The target is the bacterial large ribosomal subunit protein uL22.

Target sequence: MKAIANNIRISDKKLNVIAKIVRGMEAKKALDILRFMPNKGGFLMHKVLASAVANAIHNDMQELAGLTIGSVSVTKGIVYKRGNPISRGRSHPILKRTSNVTLELRVK

Starting antibody Fv, with heavy and light chains each numbered sequentially: VH: QVQLVQSGAEVRKPGASVKVSCKASGDTLKKSTISWVRQAPGQGLEWMGSIRPQRGLTAYAQKFQGRVTITADESTSTAYMELSSLRSEDTAIYYCARLSLSLDTFDSWGKGTLVTVSS VL: DIQMTQSPSTLSASIGDRVTITCRASEGIYMFFAWYQQKPGKAPKLLIYKASNLHSGAPSRFSGSGSGTDFTLTISSLQPDDFATYYCQQNLTLSATFGGGTKLEIK

A model of the two together, with the target as the first chain:
């Protein structure tokens, strides 16, 4: 009962803050909390959690009320590097960080 | 592209049973949940039950519990729905559908099997 | 059980019209929601999944919006191929529940 999202456009540091909040939480409570979080990390984690919940319900024949978040693993994803070729002799790399997240649900 | 090929139309008398088949292309049956949804004439869609063959899991709508049996034969890539103690209100088109994990809903449907229950 | 109330049940419209169909869930279902199109004698066809995502086989004139309890299907400029019955569906529970349908007819 899990969902994986790779190379989502948020830093692993920011996403790990959200992961700590929801780790071990009842899935329904986490859905409610994440839905109303006013930041990008909350929105992205909400989508990952929703996918894990859908998998648990429809492929493992579970009910939302019986689910808890067992683990949330956040690792660094691909870093996109972009130089500015117009500034000859100076390159200002723009780093666009991504993260990989794996969220696993458990039956209470 | 997933293909779901259903068995042909059936006619039954009240009190009899009917068994409808749904053959899935490739390894769909091994990797997916197959659901059965019926539609009575002029009516909407009604979920009956689902099977996840790889996990040995089935679930049934409460309305059909005790009358419906959903099975699968992985060697023939075929799911089955059997409805017993038929009544005239069971006259409907019976669809099988595949649940897509990435879309979280039914992305592929069989063409339907008409079951007519009449005296 | 989660009940899905669809409105209107029948809608008459002309080619080129902007059409809006609504669906309300009896309790919050987040984005666990889909729209289907069904033509007479055919199986349902997925249009919108996760409330707002256009399925790859659906024309771009279709869009979905909403979350929680209130959901909307919009057709920006109605085409002849769009006259059909439309069903909403919740999938927050294993017993997927469909709305009663909206039949879209030629005016």
């Amino acid at each position: 009962m899990k969902a994986i999202a790779n190379n989502i456009r948020i830093s692993d540091k920011k996403l790990n803050v959200i992961a700590k909040i929801v780790r071990g939480m009842e899935a329904k409570k986490a859905l409610d909390i994440l839905r109303f979080m006013p930041n990008k990390g909350g929105f992205l984690m909400h989508k990952v959690l929703a996918s894990a919940v859908a998998n648990a319900i429809h492929n493992d024949m579970q009910e939302l009320a019986g689910l808890t978040i067992g683990s949330v693993s956040v690792t660094k994803g691909i870093v996109y590097k972009r130089g500015n070729p117009i500034s000859r002799g100076r390159s200002h790399p723009i780093l666009k960080r991504t993260s990989n997240v794996t969220l696993e649900l458990r039956v209470k | 592209q997933v293909q779901l090929v259903q068995s042909g139309a059936e006619v039954r008398k009240p009190g009899a049973s009917v068994k409808v088949s749904c053959k899935a292309s490739g390894d769909t049956l091994k990797k997916s949940t197959i659901s059965w949804v019926r539609q009575a004439p002029g009516q909407g869609l009604e979920w009956m039950g689902s099977i996840r063959p790889q996990r040995g899991l089935t679930a049934y709508a409460q309305k059909f519990q005790g009358r419906v049996t959903i099975t699968a034969d992985e060697s023939t890539s075929t799911a089955y729905m059997e409805l017993s103690s038929l009544r005239s209100e069971d006259t409907a088109i019976y669809y099988c559908a595949r649940l897509s994990l990435s879309l979280d809903t039914f992305d592929s449907w069989g063409k339907g099997t008409l079951v007519t229950v009449s005296s | 059980d989660i009940q899905m109330t669809q409105s209107p049940s029948t809608l008459s419209a002309s080619i080129g019209d902007r059409v809006t169909i609504t669906c309300r869930a009896s309790e919050g279902i987040y984005m666990f929601f889909a729209w289907y199109q069904q033509k007479p004698g055919k199986a349902p066809k997925l249009l919108i999944y996760k409330a707002s995502n256009l399925h790859s086989g659906a024309p771009s004139r279709f869009s979905g919006s909403g979350s929680g309890t209130d959901f909307t299907l919009t057709i920006s400029s109605l085409q002849p191929d769009d006259f059909a019955t439309y069903y909403c569906q919740q999938n927050l529970t294993l017993s997927a529940t469909f709305g009663g349908g909206t039949k879209l007819e030629i005016k």

All structures and binding effects described here are computed, and none has been measured.

The first candidate carries heavy T33→W and is a far poorer predicted binder than the starting design, which serves as the initial reference. In CDR-H1, the threonine hydrogen-bonds to target N59 and to the backbone of target H58. With tryptophan, the complex can no longer be modelled with confidence. The large indole probably cannot fit where a small polar side chain approaches the target so closely.

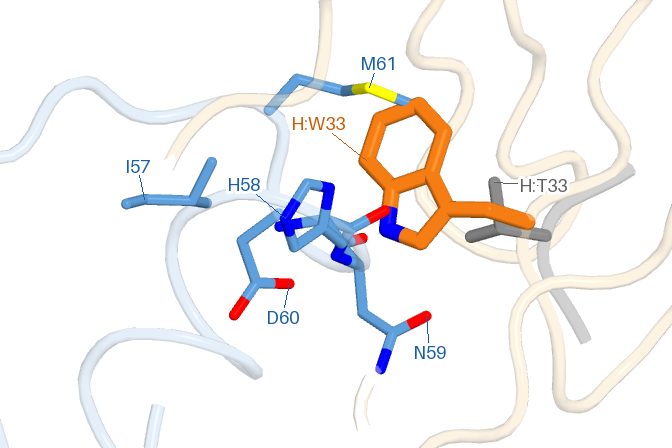
Heavy T33→W laid onto the reference pose near target H58 and N59, with the old side chain gray, the new one orange and target residues blue. These views use one predicted model apiece and draw its polar contacts as dashes; the discussion ignores those that don't recur across predictions.

Light Y30→P, in CDR-L1, comes out far behind in the prediction. The tyrosine lies against target L31, D32 and R35 and forms a hydrogen bond with D32, whereas the proline variant has no reliable placement on the target. Proline offers neither the broad ring nor the hydroxyl, and it may also constrain the loop.

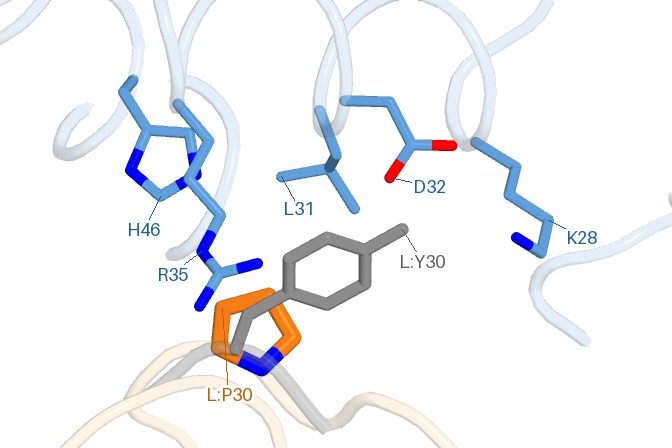
Light Y30→P laid onto the reference pose beside target L31, D32 and R35.

With light Y30→M, the candidate is expected to be a much weaker binder. Again, no dependable binding arrangement emerges. Methionine leaves the backbone free and supplies a sizeable nonpolar side chain, so the result suggests that hydrophobic bulk alone cannot replace the tyrosine against target L31, D32 and R35.

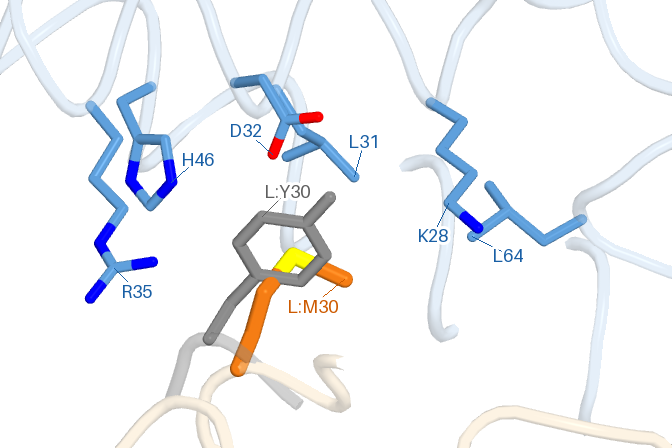
Light Y30→M with target K28, L31, D32 and R35.

Heavy L57→F is far inferior by the score. This CDR-H2 leucine rests against target D60 and M61, where a helix gives way to a loop. Phenylalanine preserves the hydrophobic character but leaves the position of the antibody uncertain. A flat, rigid ring may suit this surface less well than a branched aliphatic chain.

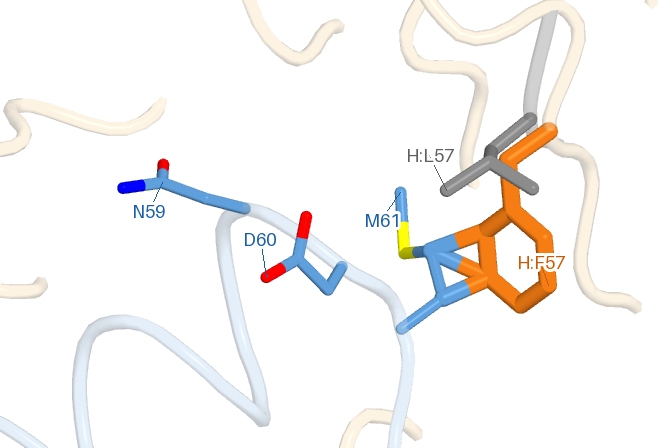
Heavy L57→F next to target N59, D60 and M61.

Light M31→I yields a poorer predicted binder. The methionine, in CDR-L1, reaches both H46 and A50 on a target helix, while isoleucine retains only A50. Being shorter and branched near the backbone, it probably cannot span the helical turn between the two.

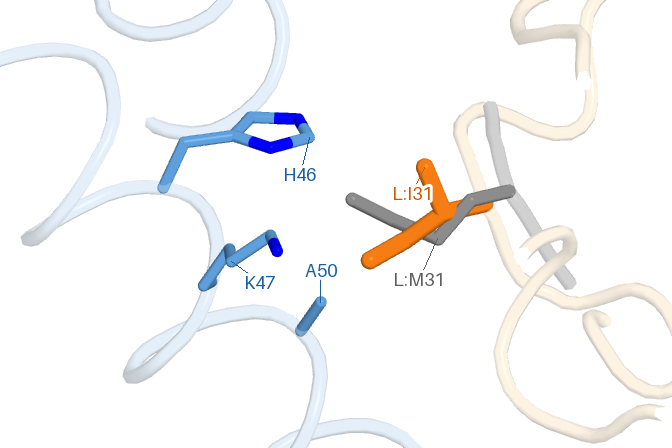
Light M31→I facing target H46, K47 and A50.

Heavy R55→K comes out ahead in the prediction and becomes the reference. Both side chains form a salt bridge from CDR-H2 to target D60, so the pairing of opposite charges is preserved. The lysine's compact amine may be easier to accommodate than a guanidinium group, but the contacts themselves do not explain the gain.

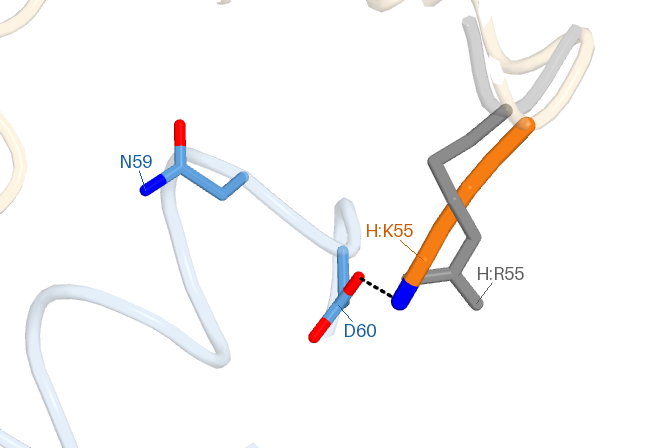
Heavy R55→K near target N59 and D60.

The light Y30→F candidate is expected to bind more weakly than the reference. Phenylalanine still covers target L31, D32 and R35 but lacks the hydroxyl that bonds to D32. The loss is milder than with proline or methionine, which suggests two contributions from tyrosine: a ring that helps seat the loop and a hydrogen bond that adds to it.

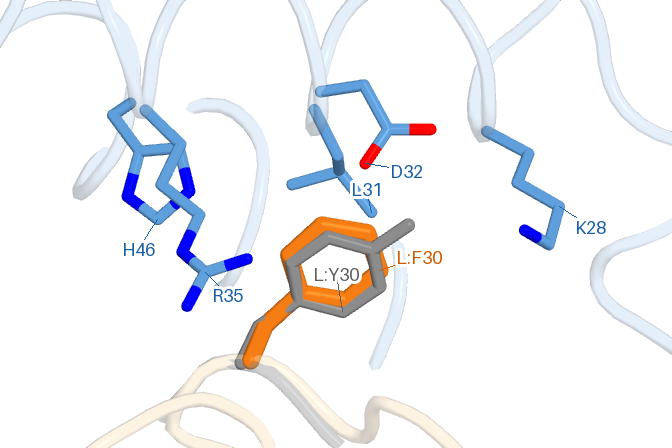
Light Y30→F alongside target L31, D32 and R35.

Heavy L99→F, in CDR-H3, gives a better predicted binder and is carried forward in the new reference. Like the leucine, phenylalanine contacts target H58, and its ring plausibly offers the imidazole a broader surface. Nearby, heavy L101 gains contact with target N55. The improvement comes even though heavy R52 loses its contact with target N59 and a salt bridge to target D60.

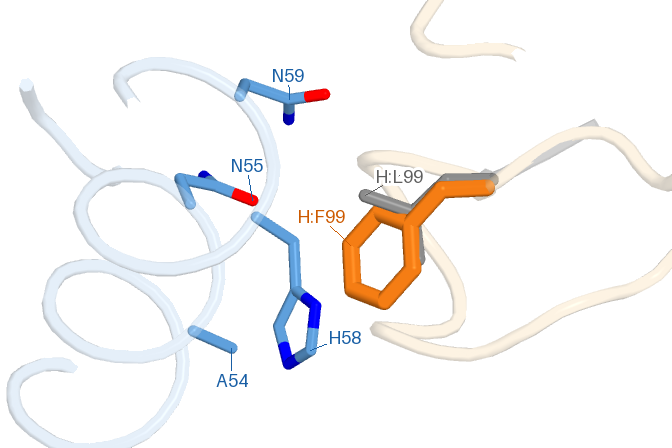
Heavy L99→F among target A54, N55, H58 and N59.

By the score, heavy L57→W is inferior to the reference. Tryptophan keeps the leucine's contacts with target D60 and M61, and heavy R52 regains target N59. However, the salt bridge from heavy K55 to target D60 disappears, as does the contact of light L94 with target I57. Both aromatic replacements thus seem to fit poorly, although size alone cannot be the reason, since the larger tryptophan does less harm than phenylalanine did.

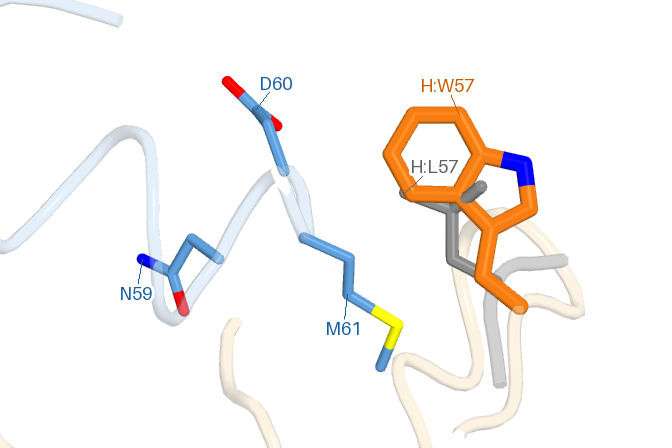
Heavy L57→W beside target D60 and M61.

Light T93→Y falls far behind in the prediction. The threonine, in CDR-L3, only grazes target I57 and H58, and tyrosine does the same while also brushing target E63. These faint contacts do not account for so large a loss. The threonine may matter for the shape of its loop, whose neighbouring residues engage the target directly.

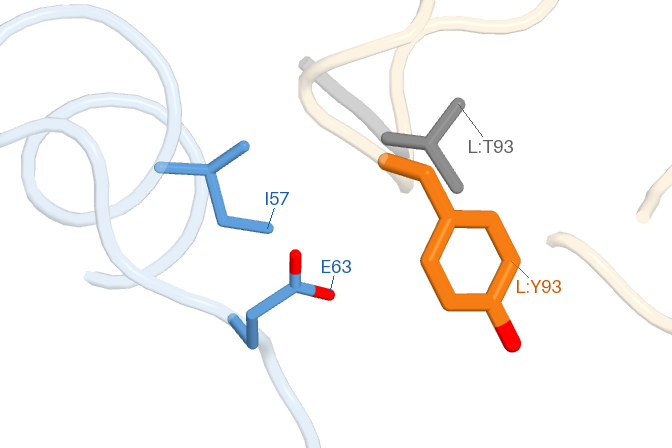
Light T93→Y near target I57 and E63.

A much poorer predicted binder results from light Y30→R. In the current reference, the tyrosine hydrogen-bonds to target K28 as well as D32 and lies against L31, D32 and R35. Arginine keeps L31 and forms a salt bridge with D32, but gives up K28 and R35, while light M31 loses target A50. The new ion pair apparently cannot make up for the ring, and a positive charge may be unwelcome so close to target K28 and R35.

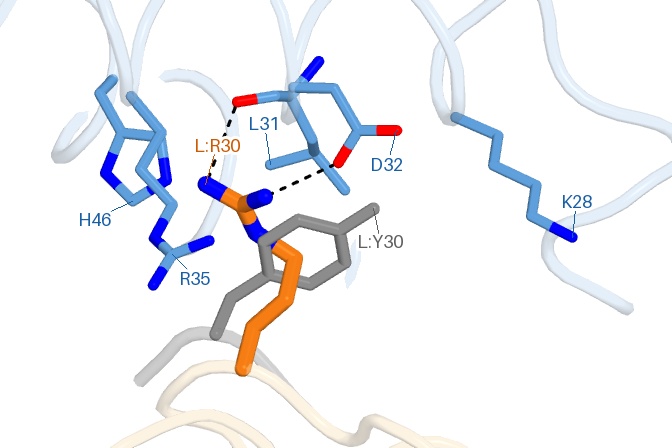
Light Y30→R among target K28, L31, D32 and R35.

Heavy T33→N comes out about level in the prediction, and the reference keeps its threonine. Asparagine preserves the hydrogen bond to the backbone of target H58 but drops the one to target N59, which bonds to heavy R52 instead. Light L94 trades target I57 for H58, and light Y30 loses target R35. In contrast to tryptophan, a second small polar residue seems to be tolerated, perhaps because the surrounding hydrogen bonds can rearrange.

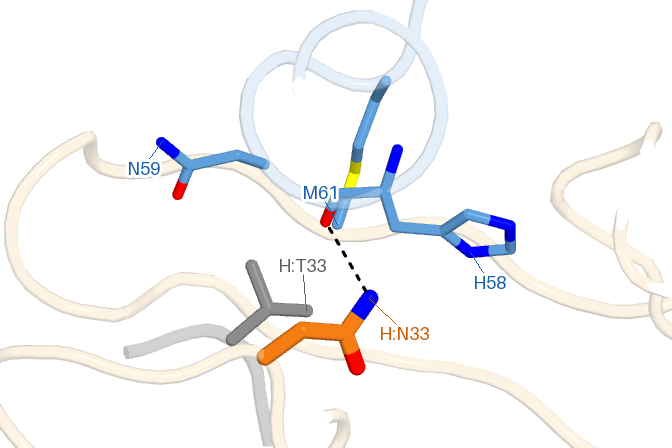
Heavy T33→N close to target H58, N59 and M61.

With heavy K55→Y, the antibody is expected to be a weaker binder. The salt bridge to target D60 is gone, and the Fv settles differently on the target, placing the tyrosine against target R35 and H46 while light Y30 loses R35. Since both lysine and arginine pair with D60, a positive charge here probably helps hold the original orientation.

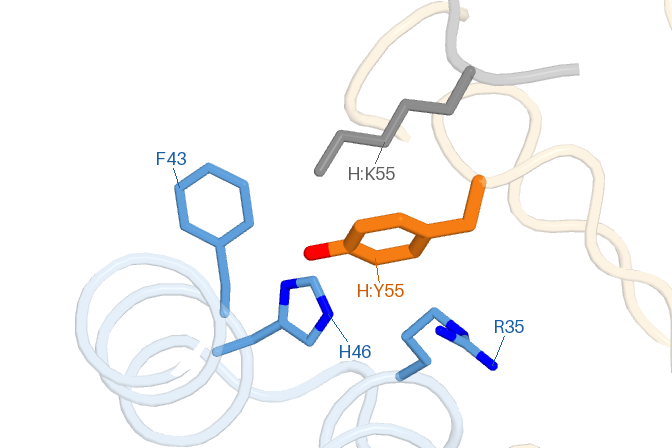
Heavy K55→Y near target R35, F43 and H46, with the old binder laid onto the new pose.

Heavy D104→R, in CDR-H3, is essentially tied with the reference by the score and is not adopted. The aspartate hydrogen-bonds to target S51 and touches S51 and A54. Arginine keeps the hydrogen bond and lies along target A50 and A54. Heavy L101 gains target A54, while light M31 loses target H46 and A50 and light L94 loses target I57. A serine hydroxyl can both donate and accept hydrogen bonds, which may be why reversing the charge matters so little overall.

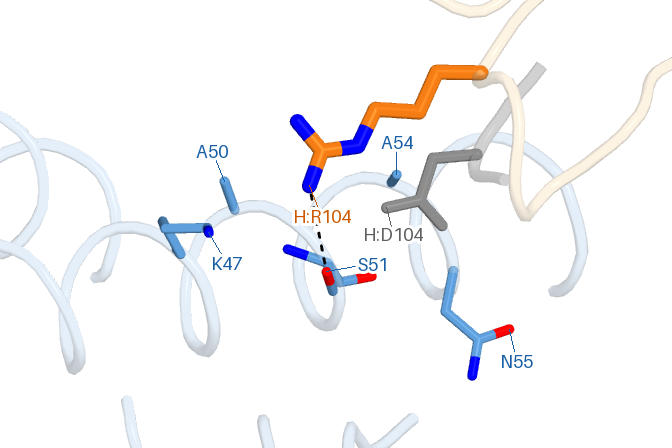
Heavy D104→R facing target A50, S51 and A54.

Light T93→N is a poorer predicted binder. Asparagine skims target I57 and H58 just as threonine does, and heavy R52 picks up a contact with target N59, so the contacts give no clear reason for the decline. That both a small and a large replacement do harm is consistent with a role for the β-branched threonine in shaping CDR-L3.

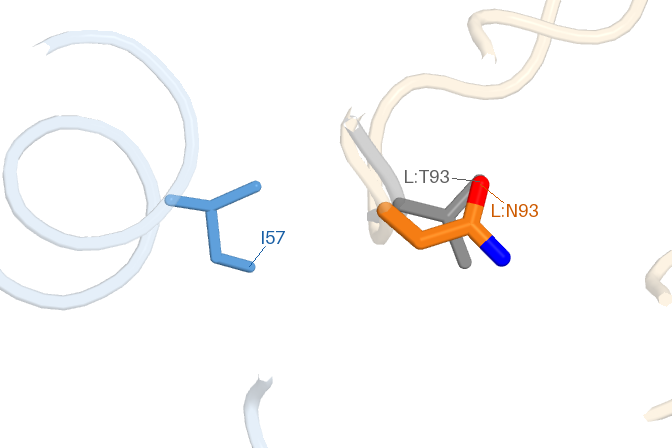
Light T93→N next to target I57.

The prediction puts light Y30→L far behind the reference. Leucine touches only target L31, abandoning D32, R35 and both of the tyrosine's hydrogen bonds. Light M31 loses target A50 and light L94 loses target I57. Contacts gained between heavy R52 and target N59, heavy F99 and target A54, and light F32 and target L31 do not compensate. Every non-aromatic residue tried here causes a large loss, which points to the ring as the main requirement.

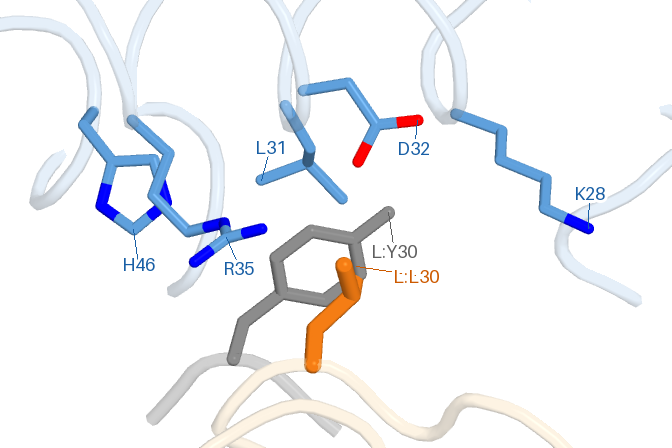
Light Y30→L with target K28, L31, D32 and R35.

Light A96→I is superior by the score and becomes the reference. The alanine, in CDR-L3, has no consistent contact with the target, whereas isoleucine reaches target H58, probably filling spare room beside a residue that heavy F99 also touches. Elsewhere, heavy R52 recovers its salt bridge to target D60, light F32 meets target L31, and the backbone of light L94 hydrogen-bonds to target E63. Together these changes suggest a closer fit across both chains.

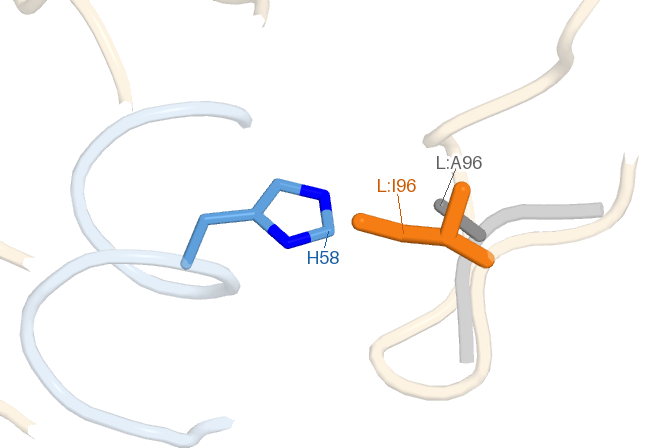
Light A96→I beside target H58.

Light L94→G is expected to be a far weaker binder. This CDR-L3 leucine sits against target I57 and M61 and makes the backbone hydrogen bond to target E63. Glycine loses that bond and only faintly approaches target I57 and H58, and a new contact between light Y30 and target H46 does not offset the loss. Removing the side chain probably uncovers a hydrophobic patch and loosens the loop as well.

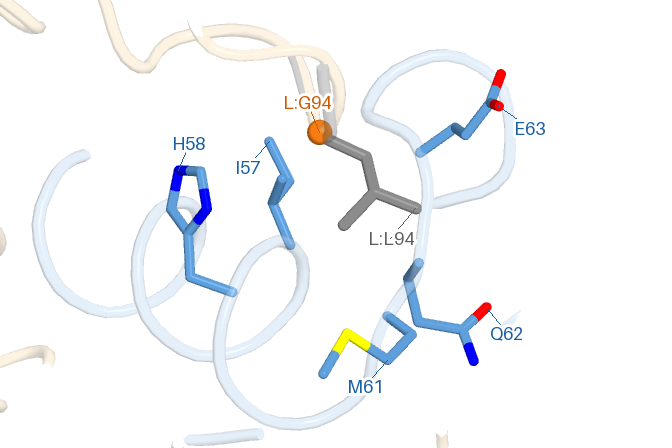
Light L94→G near target I57, H58, M61 and E63.

The best design overall combines heavy R55→K + heavy L99→F + light A96→I. It is a far better predicted binder than the starting antibody, and its interface is modelled with confidence.

Final sequence: VH: QVQLVQSGAEVRKPGASVKVSCKASGDTLKKSTISWVRQAPGQGLEWMGSIRPQKGLTAYAQKFQGRVTITADESTSTAYMELSSLRSEDTAIYYCARFSLSLDTFDSWGKGTLVTVSS VL: DIQMTQSPSTLSASIGDRVTITCRASEGIYMFFAWYQQKPGKAPKLLIYKASNLHSGAPSRFSGSGSGTDFTLTISSLQPDDFATYYCQQNLTLSITFGGGTKLEIK

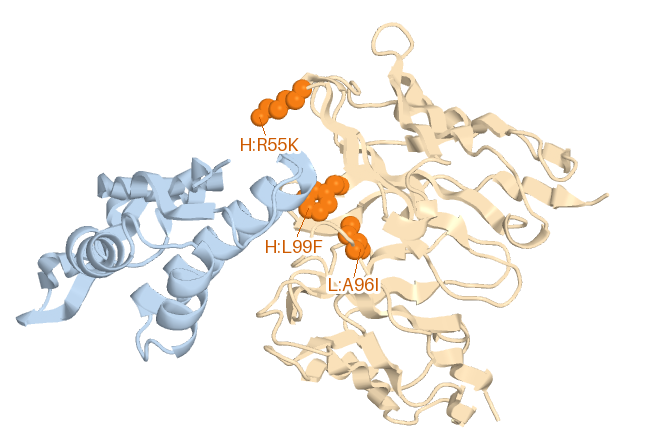
The final complex, with the target pale blue, the binder pale orange and the side chains that differ from the start as orange spheres.

The predictions favor a binder that encloses target H58 from both chains, with phenylalanine at heavy 99 and isoleucine at light 96 joining the backbone hydrogen bond from light N91. Just beyond it, target N59 is well served by a small polar residue at heavy 33, and target D60 by a positive charge at heavy 55, preferably lysine, alongside heavy R52. The hydrophobic surface of target I57 and M61 is best met by leucine at light 94, with leucine at heavy 57 also covering M61.

On the other side of the site, the predictions strongly favor tyrosine at light 30, whose ring covers target L31, D32 and R35 and whose hydroxyl can bond to K28 and D32. Light 31 does better with the reach of methionine, which spans target H46 to A50. Heavy 104 accepts either aspartate or arginine as a hydrogen-bond partner for target S51, and light 93 prefers threonine despite making little contact.

The changes to avoid, by these predictions, are replacing light Y30, especially with a non-aromatic residue, placing aromatic rings at heavy 33, heavy 57 or light 93, removing the charge at heavy 55, and stripping the side chain from light 94. Added hydrophobic bulk is favored only around target H58, where there appears to be room for it.